# Reshaping a minibinder against 6-phosphogluconolactonase

The target is 6-phosphogluconolactonase from Sphaerochaeta sp., or possibly one domain of this pentose phosphate pathway enzyme. The site is mostly beta strand, running along the target's first five residues and across neighboring strands and loops.

Target sequence: MVLCCFEDTLFVAAELSSEVLVYRLDEEKPRLIQCISTLPRDFHGENTVADIHINKEHRQLYVSNRGHDSIAIFAINRPSSTLHLIAHTKTEKEPRNFTFSPDGSYILVANGSSNSICVHRIAARTGIPRPYSNRLRIEQPVCLTFL

The 94-residue starting binder: QARRERFSFVADDGDRYDVEVELDGDAVIYIRLDPPPVDASDPAARARLRRNLREVAREIAERYGVDVAALEEIFLDVAEYNLDNGDELTIAVD

Predicted structure:
Amino acid sequence: MVLCCFEDTLFVAAELSSEVLVYRLDEEKPRLIQCISTLPRDFHGENTVADIHINKEHRQLYVSNRGHDSIAIFAINRPSSTLHLIAHTKTEKEPRNFTFSPDGSYILVANGSSNSICVHRIAARTGIPRPYSNRLRIEQPVCLTFL
Amino acid sequence: QARRERFSFVADDGDRYDVEVELDGDAVIYIRLDPPPVDASDPAARARLRRNLREVAREIAERYGVDVAALEEIFLDVAEYNLDNGDELTIAVD
Repeated sequence: MVLCCFEDTLFVAAELSSEVLVYRLDEEKPRLIQCISTLPRDFHGENTVADIHINKEHRQLYVSNRGHDSIAIFAINRPSSTLHLIAHTKTEKEPRNFTFSPDGSYILVANGSSNSICVHRIAARTGIPRPYSNRLRIEQPVCLTFL
Repeated sequence: QARRERFSFVADDGDRYDVEVELDGDAVIYIRLDPPPVDASDPAARARLRRNLREVAREIAERYGVDVAALEEIFLDVAEYNLDNGDELTIAVD
């Protein structure tokens, strides 16, 4: 189970059900306000959620799907802090953990099947990642020193 | 800047839980908890998971100053939701 916090809101991955649970923390007890799938409506294969992270600059939640092999991007709505899905971007097979580069311009995705790190560039206007490089060892050494 | 800490927690029954926490100053902003596999159809295994999740939630809360009651409630609620809906999907396919 993976969770992250933003603006008195908790986003929790239900890994086996492929959902994000959204809790408000602005009262004494956590309040569940939303359950939302990380998958496209037409996907019926096996999937687990591997990781979640918030891009604060774009007010977005990023979720890695292990099976669908994608990163789901959710907008975080104001003022409710509920999620709505805006995109899926393809990854290599079996994405696991991911992280943002220090300047927030890239996302680094660790893929379980290939034992590789793939780099995606985050579009500054939309927050949507796009493939940039397939392998860390073929990238600039300067980009690697941040990790 | 966010900093990351990792540890393993061994519950009283010997089950191992791998924990990752990210902190911004003293505030917890991310938790990853990797429990051992659980047979969702086995009530005894589910009961064991619930006991162990309370133990690991107390350890995290003690280390990082998080509200223990809230963390326990969230861990238990999410674990039960995940097992109920994950297992239900598997059965419905076949």

The binder's third strand pairs with the target's first, while its second helix lies across the adjoining surface. All structures and binding effects here are computed, with none measured in the lab. Each mutant is compared with the parent sequence, the best design up to that point.

## Y30L/V78F

Binder Tyr30, on the third strand, touches target Val2, Cys4 and His53 and hydrogen-bonds to Asp51. Binder Val78, on the second helix, sits against target Met1, Val12, Leu21 and Tyr23. With both replaced, predicted binding is sharply reduced, and no reliable complex emerges. Leucine cannot make the hydrogen bond and phenylalanine may crowd the hydrophobic patch, so either could be responsible.

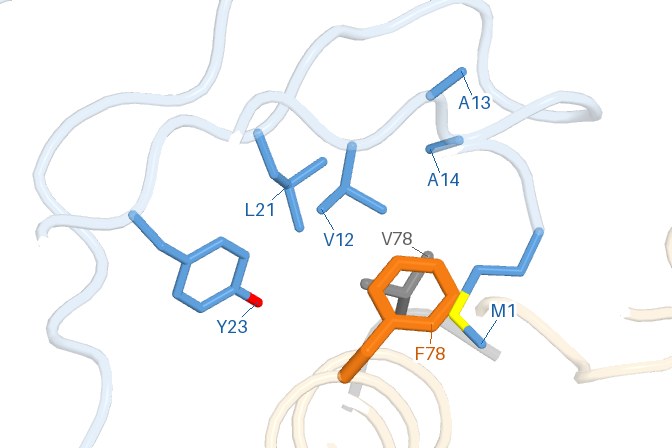
V78F beside target Met1, Val12, Leu21 and Tyr23, with the old side chain in gray, the new in orange and target residues in blue. Here and below, any dashes link polar atoms that lie close in one sampled model; the discussion ignores those that don't recur across predictions.

## R32V

Binder Arg32 touches target Val2, hydrogen-bonds to the Ala50 backbone and forms a salt bridge with Asp51. Valine reduces predicted binding greatly, leaving the binder's placement uncertain. It suits a strand, but probably lacks the reach and charge needed here.

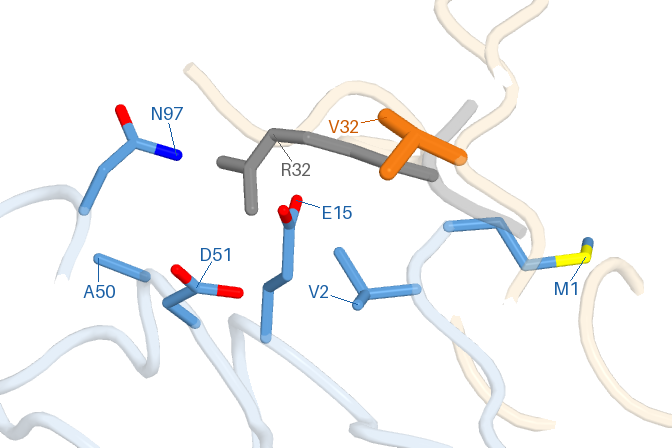
R32V near target Val2, Ala50 and Asp51.

## I29Y/I31R/D77Q

Binder Ile29 and Ile31 pair with the backbone of target Cys5 and Leu3, and Ile31 also leans on Leu3. Binder Asp77 hydrogen-bonds to target Tyr23. The triple mutant shows much reduced predicted binding and no dependable pose. Arginine beside a hydrophobic residue is one suspect, though the three effects cannot be separated.

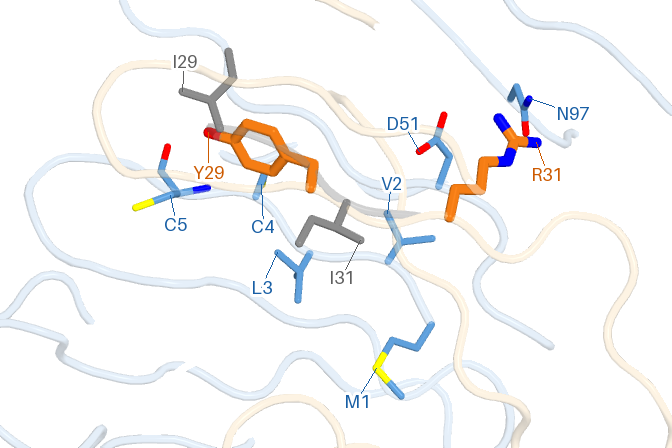
I29Y and I31R laid onto the parent's pose, along target Met1 through Cys5.

## R32L

Leucine now replaces the arginine that reaches target Ala50 and Asp51. Predicted binding is reduced, and the docking is again uncertain. Neither hydrophobic replacement can make arginine's polar contacts, which suggests that those contacts matter.

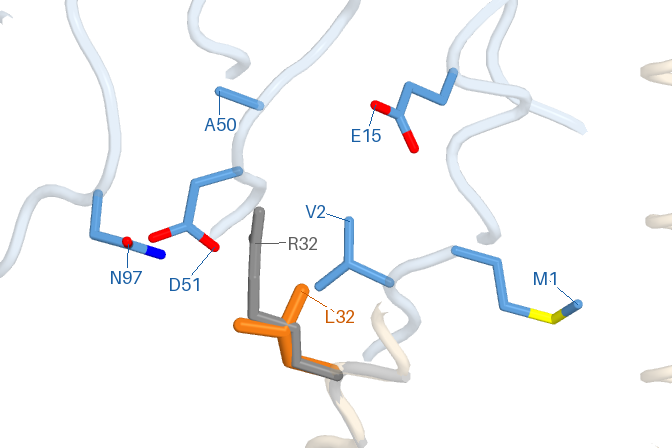
R32L with target Val2, Ala50 and Asp51.

## I29V

Binder Ile29 holds target Cys5 through a backbone hydrogen bond. Shortening it to valine leaves predicted binding essentially unchanged. The bond survives, as one would expect when one beta-branched residue replaces another. The parent keeps isoleucine.

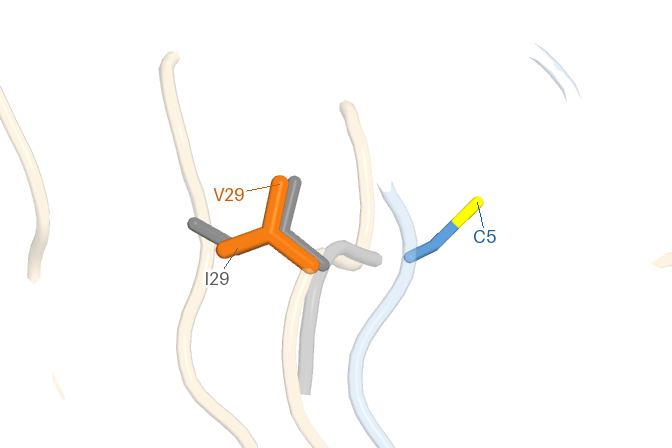
I29V next to target Cys5.

## D34E

Binder Asp34 lies near target Glu15, another negative charge. Predicted binding is about the same with glutamate, so the parent stands. The longer side chain finds no stable partner, and easing the close approach of charges seems to matter little.

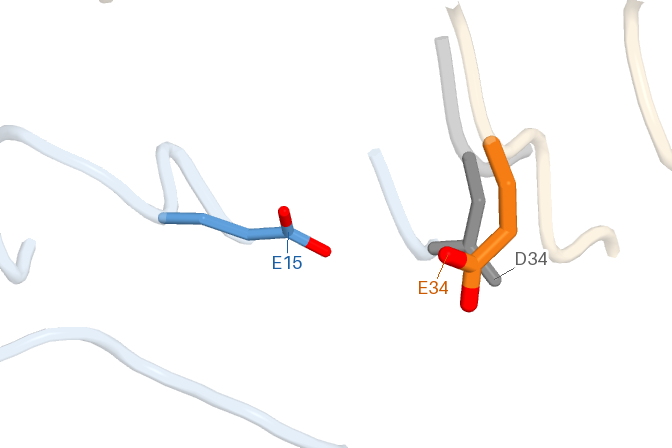
D34E and target Glu15.

## I74T

On the second helix, binder Ile74 rests against target Leu10 and Pro30. Threonine reduces predicted binding. It keeps Leu10 but loses Pro30, and binder Asn82 gives up its hydrogen bond to the target's Ser17 backbone. A smaller, more polar residue probably covers this hydrophobic surface less well.

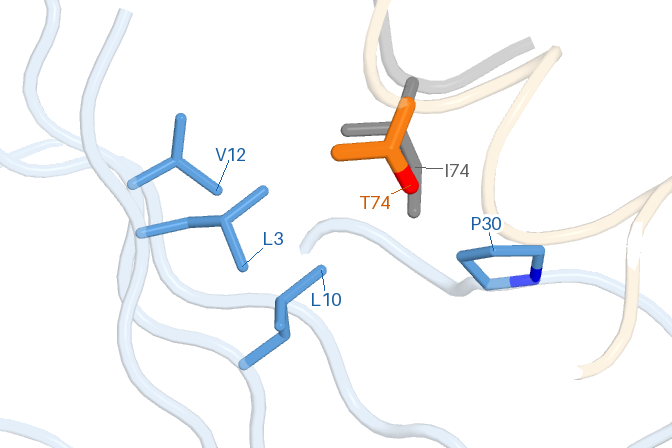
I74T among target Leu3, Leu10, Val12 and Pro30.

## L33I

Binder Leu33 pairs with the backbone of target Met1. Isoleucine leaves predicted binding effectively unchanged and is not kept. It preserves the pairing and adds packing against Met1, while binder Asp34 no longer sits close to target Glu15, all apparently to little effect.

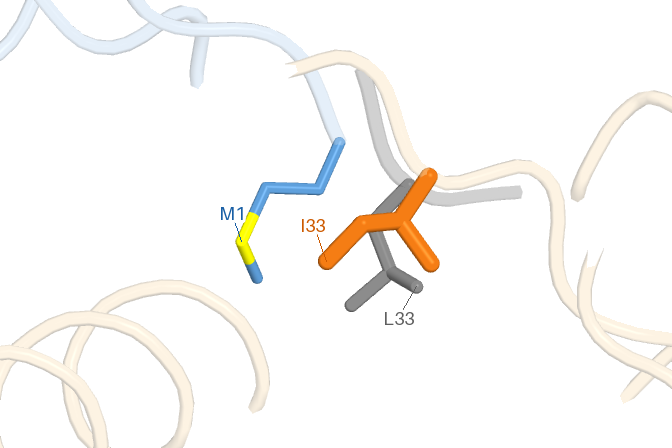
L33I beside target Met1.

## D13S/A45G

Neither binder Asp13, in a loop, nor Ala45, in the first helix, has a lasting contact with the target. Predicted binding improves, and this mutant becomes the parent sequence. The new residues also stay clear of the target, so contacts do not explain the gain.

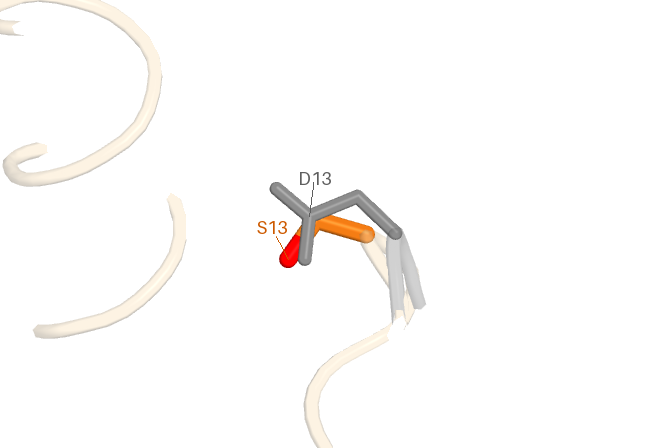
D13S, with no target residue close enough to draw.

## L33M

In this parent, binder Leu33 both pairs with target Met1 and packs against it. Methionine makes no appreciable difference to predicted binding, and leucine stays. Both contacts persist, suggesting that the position accepts various hydrophobic shapes.

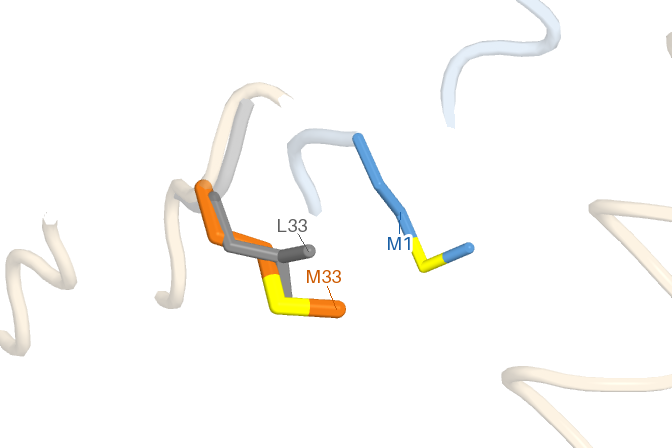
L33M alongside target Met1.

## N82E

Binder Asn82, on the second helix, touches target Ala14 and Leu16 and hydrogen-bonds to the backbone of Glu15 and Leu16. Glutamate improves predicted binding and is carried forward. It retains those contacts, adds packing on target Glu15, and bonds to both the backbone and side chain of Ser17. A carboxylate on a longer arm is probably well placed to accept hydrogen bonds from this loop's backbone NH groups.

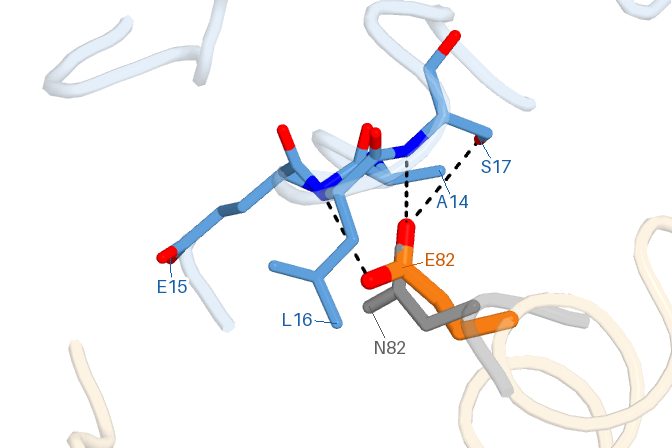
N82E at target Ala14, Glu15, Leu16 and Ser17.

## E22T/E73Q/E82Q

Binder Glu22, on the second strand, grazes target His53, and helical Glu73 brushes target Lys29 and Pro30. Binder Glu82 grips the target's Glu15–Ser17 loop. Together the substitutions improve predicted binding, giving a new parent sequence.

Thr22 has no steady partner, whereas Gln73 packs against target Pro30 and hydrogen-bonds to its backbone, something an amide can do as a donor. Gln82 lets go of target Ser17. Elsewhere, binder Leu89 gains target Leu21, binder Ile91 gains target Leu32 and Ile33, and binder Asp77 loses its bond to target Tyr23. No single substitution can be credited.

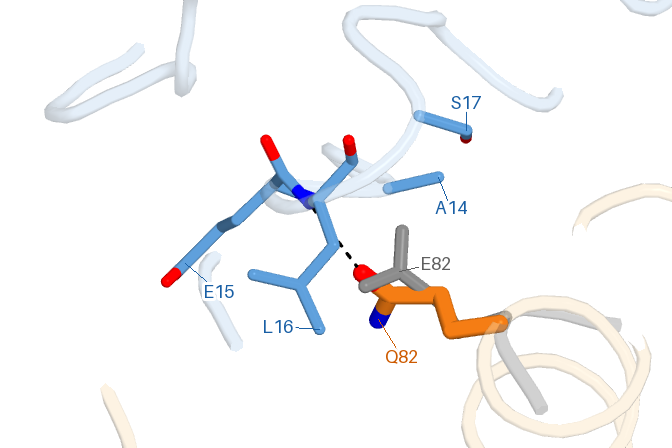
E82Q against target Ala14 through Ser17.

## I29N/A70V/Q82T

Binder Ile29 pairs with target Cys5, binder Ala70 touches target Pro30, and binder Gln82 bonds to the backbone of target Glu15 and Leu16. Predicted binding is reduced for this combination. Asn29 and Val70 keep the old contacts, but Thr82 loses hold of the target, and binder Leu89 and Ile91 shed some packing. Threonine may be too short, although the other substitutions could contribute.

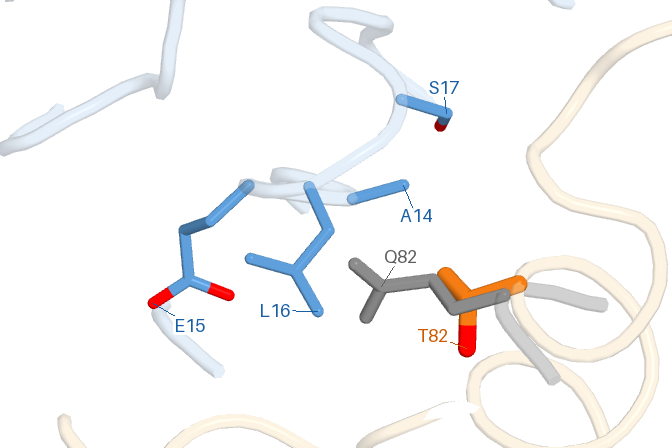
Q82T near target Ala14 through Ser17.

## Q73I/A92Y

Binder Gln73 packs on and hydrogen-bonds to target Pro30. Binder Ala92, in the tail, touches target Arg31 and pairs with the Leu32 backbone. A large reduction in predicted binding follows, with no trustworthy pose. The missing amide, the bulk of tyrosine or both could be the cause.

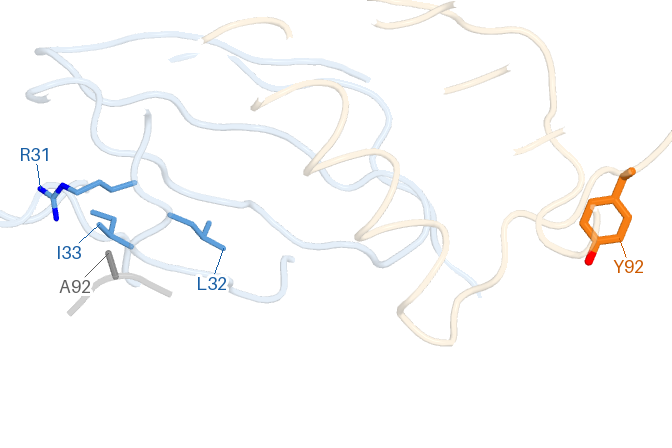
A92Y overlaid on the parent's pose, by target Arg31, Leu32 and Ile33.

## Q82L

Leucine replaces the glutamine that touches target Ala14 and Leu16 and bonds to the loop's backbone. Predicted binding is strongly reduced. Leu82 touches only Ala14 and the binder shifts, picking up some packing elsewhere while its Ala70 and Gln73 lose target Pro30. Hydrogen bonds from position 82 appear to help seat the whole helix.

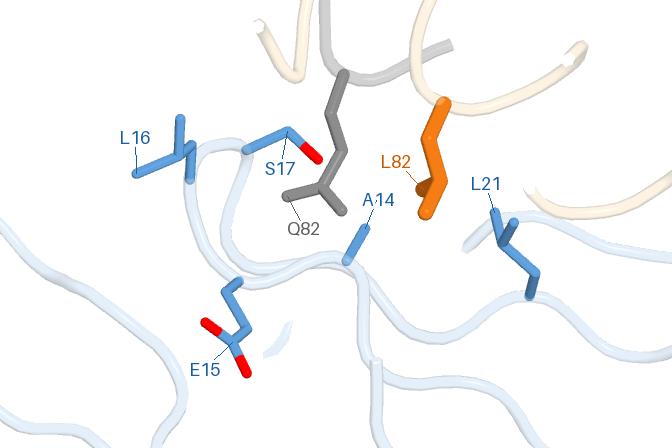
Q82L with target Ala14 through Ser17 and Leu21.

## R4Q

Binder Arg4, on the first strand, hydrogen-bonds to target Thr99 in this parent. With glutamine, predicted binding is reduced. That contact disappears, as do binder Gln82's bonds to the target loop. Arginine's reach may steady the binder, though the distant loss has no obvious explanation.

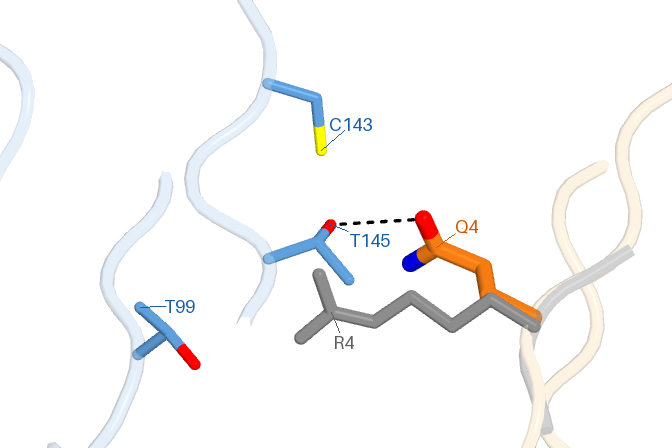
R4Q near target Thr99, Cys143 and Thr145.

## Q73G/A79V/Q82A

All three sit on the binder's second helix: Gln73 bonds to target Pro30, Ala79 just reaches target Met1, and Gln82 bonds to target Glu15 and Leu16. Predicted binding is heavily reduced, and the complex cannot be modelled with confidence. Two polar anchors vanish at once, and glycine and valine may also weaken the helix.

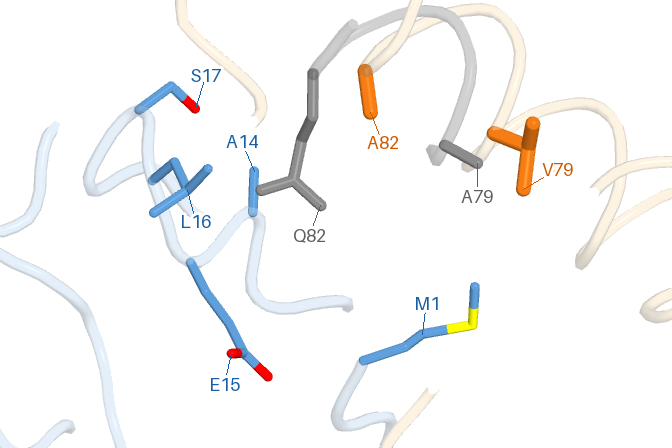
Q82A and A79V with target Met1 and Ala14 through Ser17.

## Q82E

Binder Gln82 hydrogen-bonds to the backbone of target Glu15 and Leu16. Returning to glutamate improves predicted binding, and the substitution is kept. Glu82 regains the Ser17 backbone bond and packing on Glu15, supporting the idea that this loop suits a carboxylate. The earlier E22T/E73Q/E82Q gain therefore probably came despite E82Q.

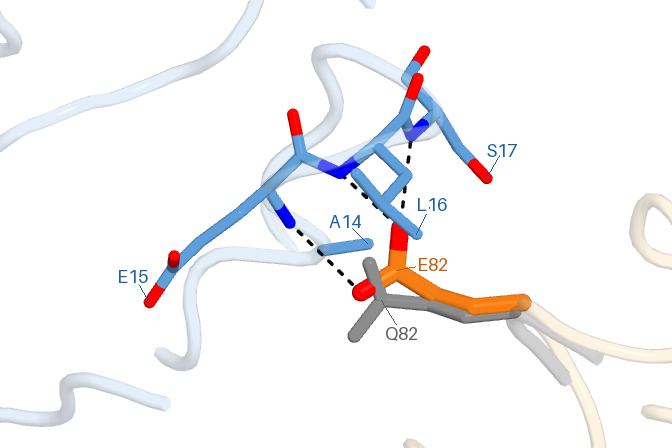
Q82E facing target Ala14, Glu15, Leu16 and Ser17.

## What this target wants

The best design carries D13S/E22T/A45G/E73Q/N82E. Its predicted binding is greatly improved over the start, and its interface is modelled with confidence.

Final sequence: QARRERFSFVADSGDRYDVEVTLDGDAVIYIRLDPPPVDASDPAGRARLRRNLREVAREIAERYGVDVAALEQIFLDVAEYELDNGDELTIAVD

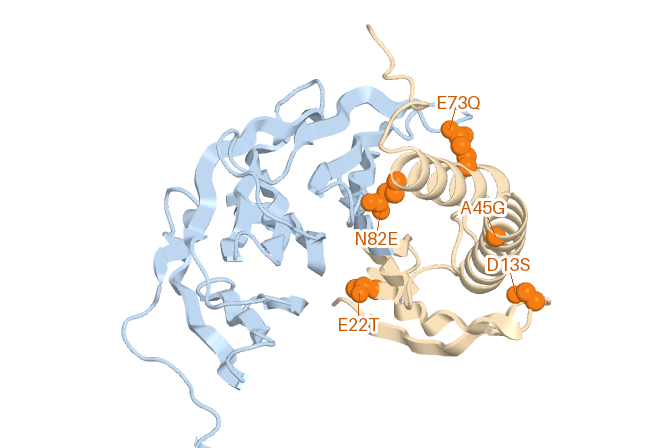
The final complex, with the target pale blue, the binder pale orange and side chains that differ from the start as orange spheres.

The predictions favor a binder strand, residues 29 to 33, paired with the target's first strand. Binder Arg32 should keep its long, charged reach to target Ala50 and Asp51. Valine is tolerated at binder position 29, and isoleucine or methionine at 33. Binder Tyr30 and Ile31 are prudent to retain, though they were changed only in combinations.

On the helix, the predictions favor hydrophobic residues at binder positions 74 and 78, covering target Leu10, Pro30, Val12 and Leu21. Glutamate is the preferred residue at 82, ahead of asparagine and glutamine, for the backbone of target Glu15 through Ser17. Binder Gln73 adds a bond to target Pro30, though its own contribution is never isolated, and the binder's tail lies along target Leu32 to Gln34.

The predictions argue against hydrophobic replacements at binder positions 32 and 82, threonine at 74 and glutamine at 4. Bulky aromatics at 78 and 92 also deserve caution, with the evidence coming only from double mutants.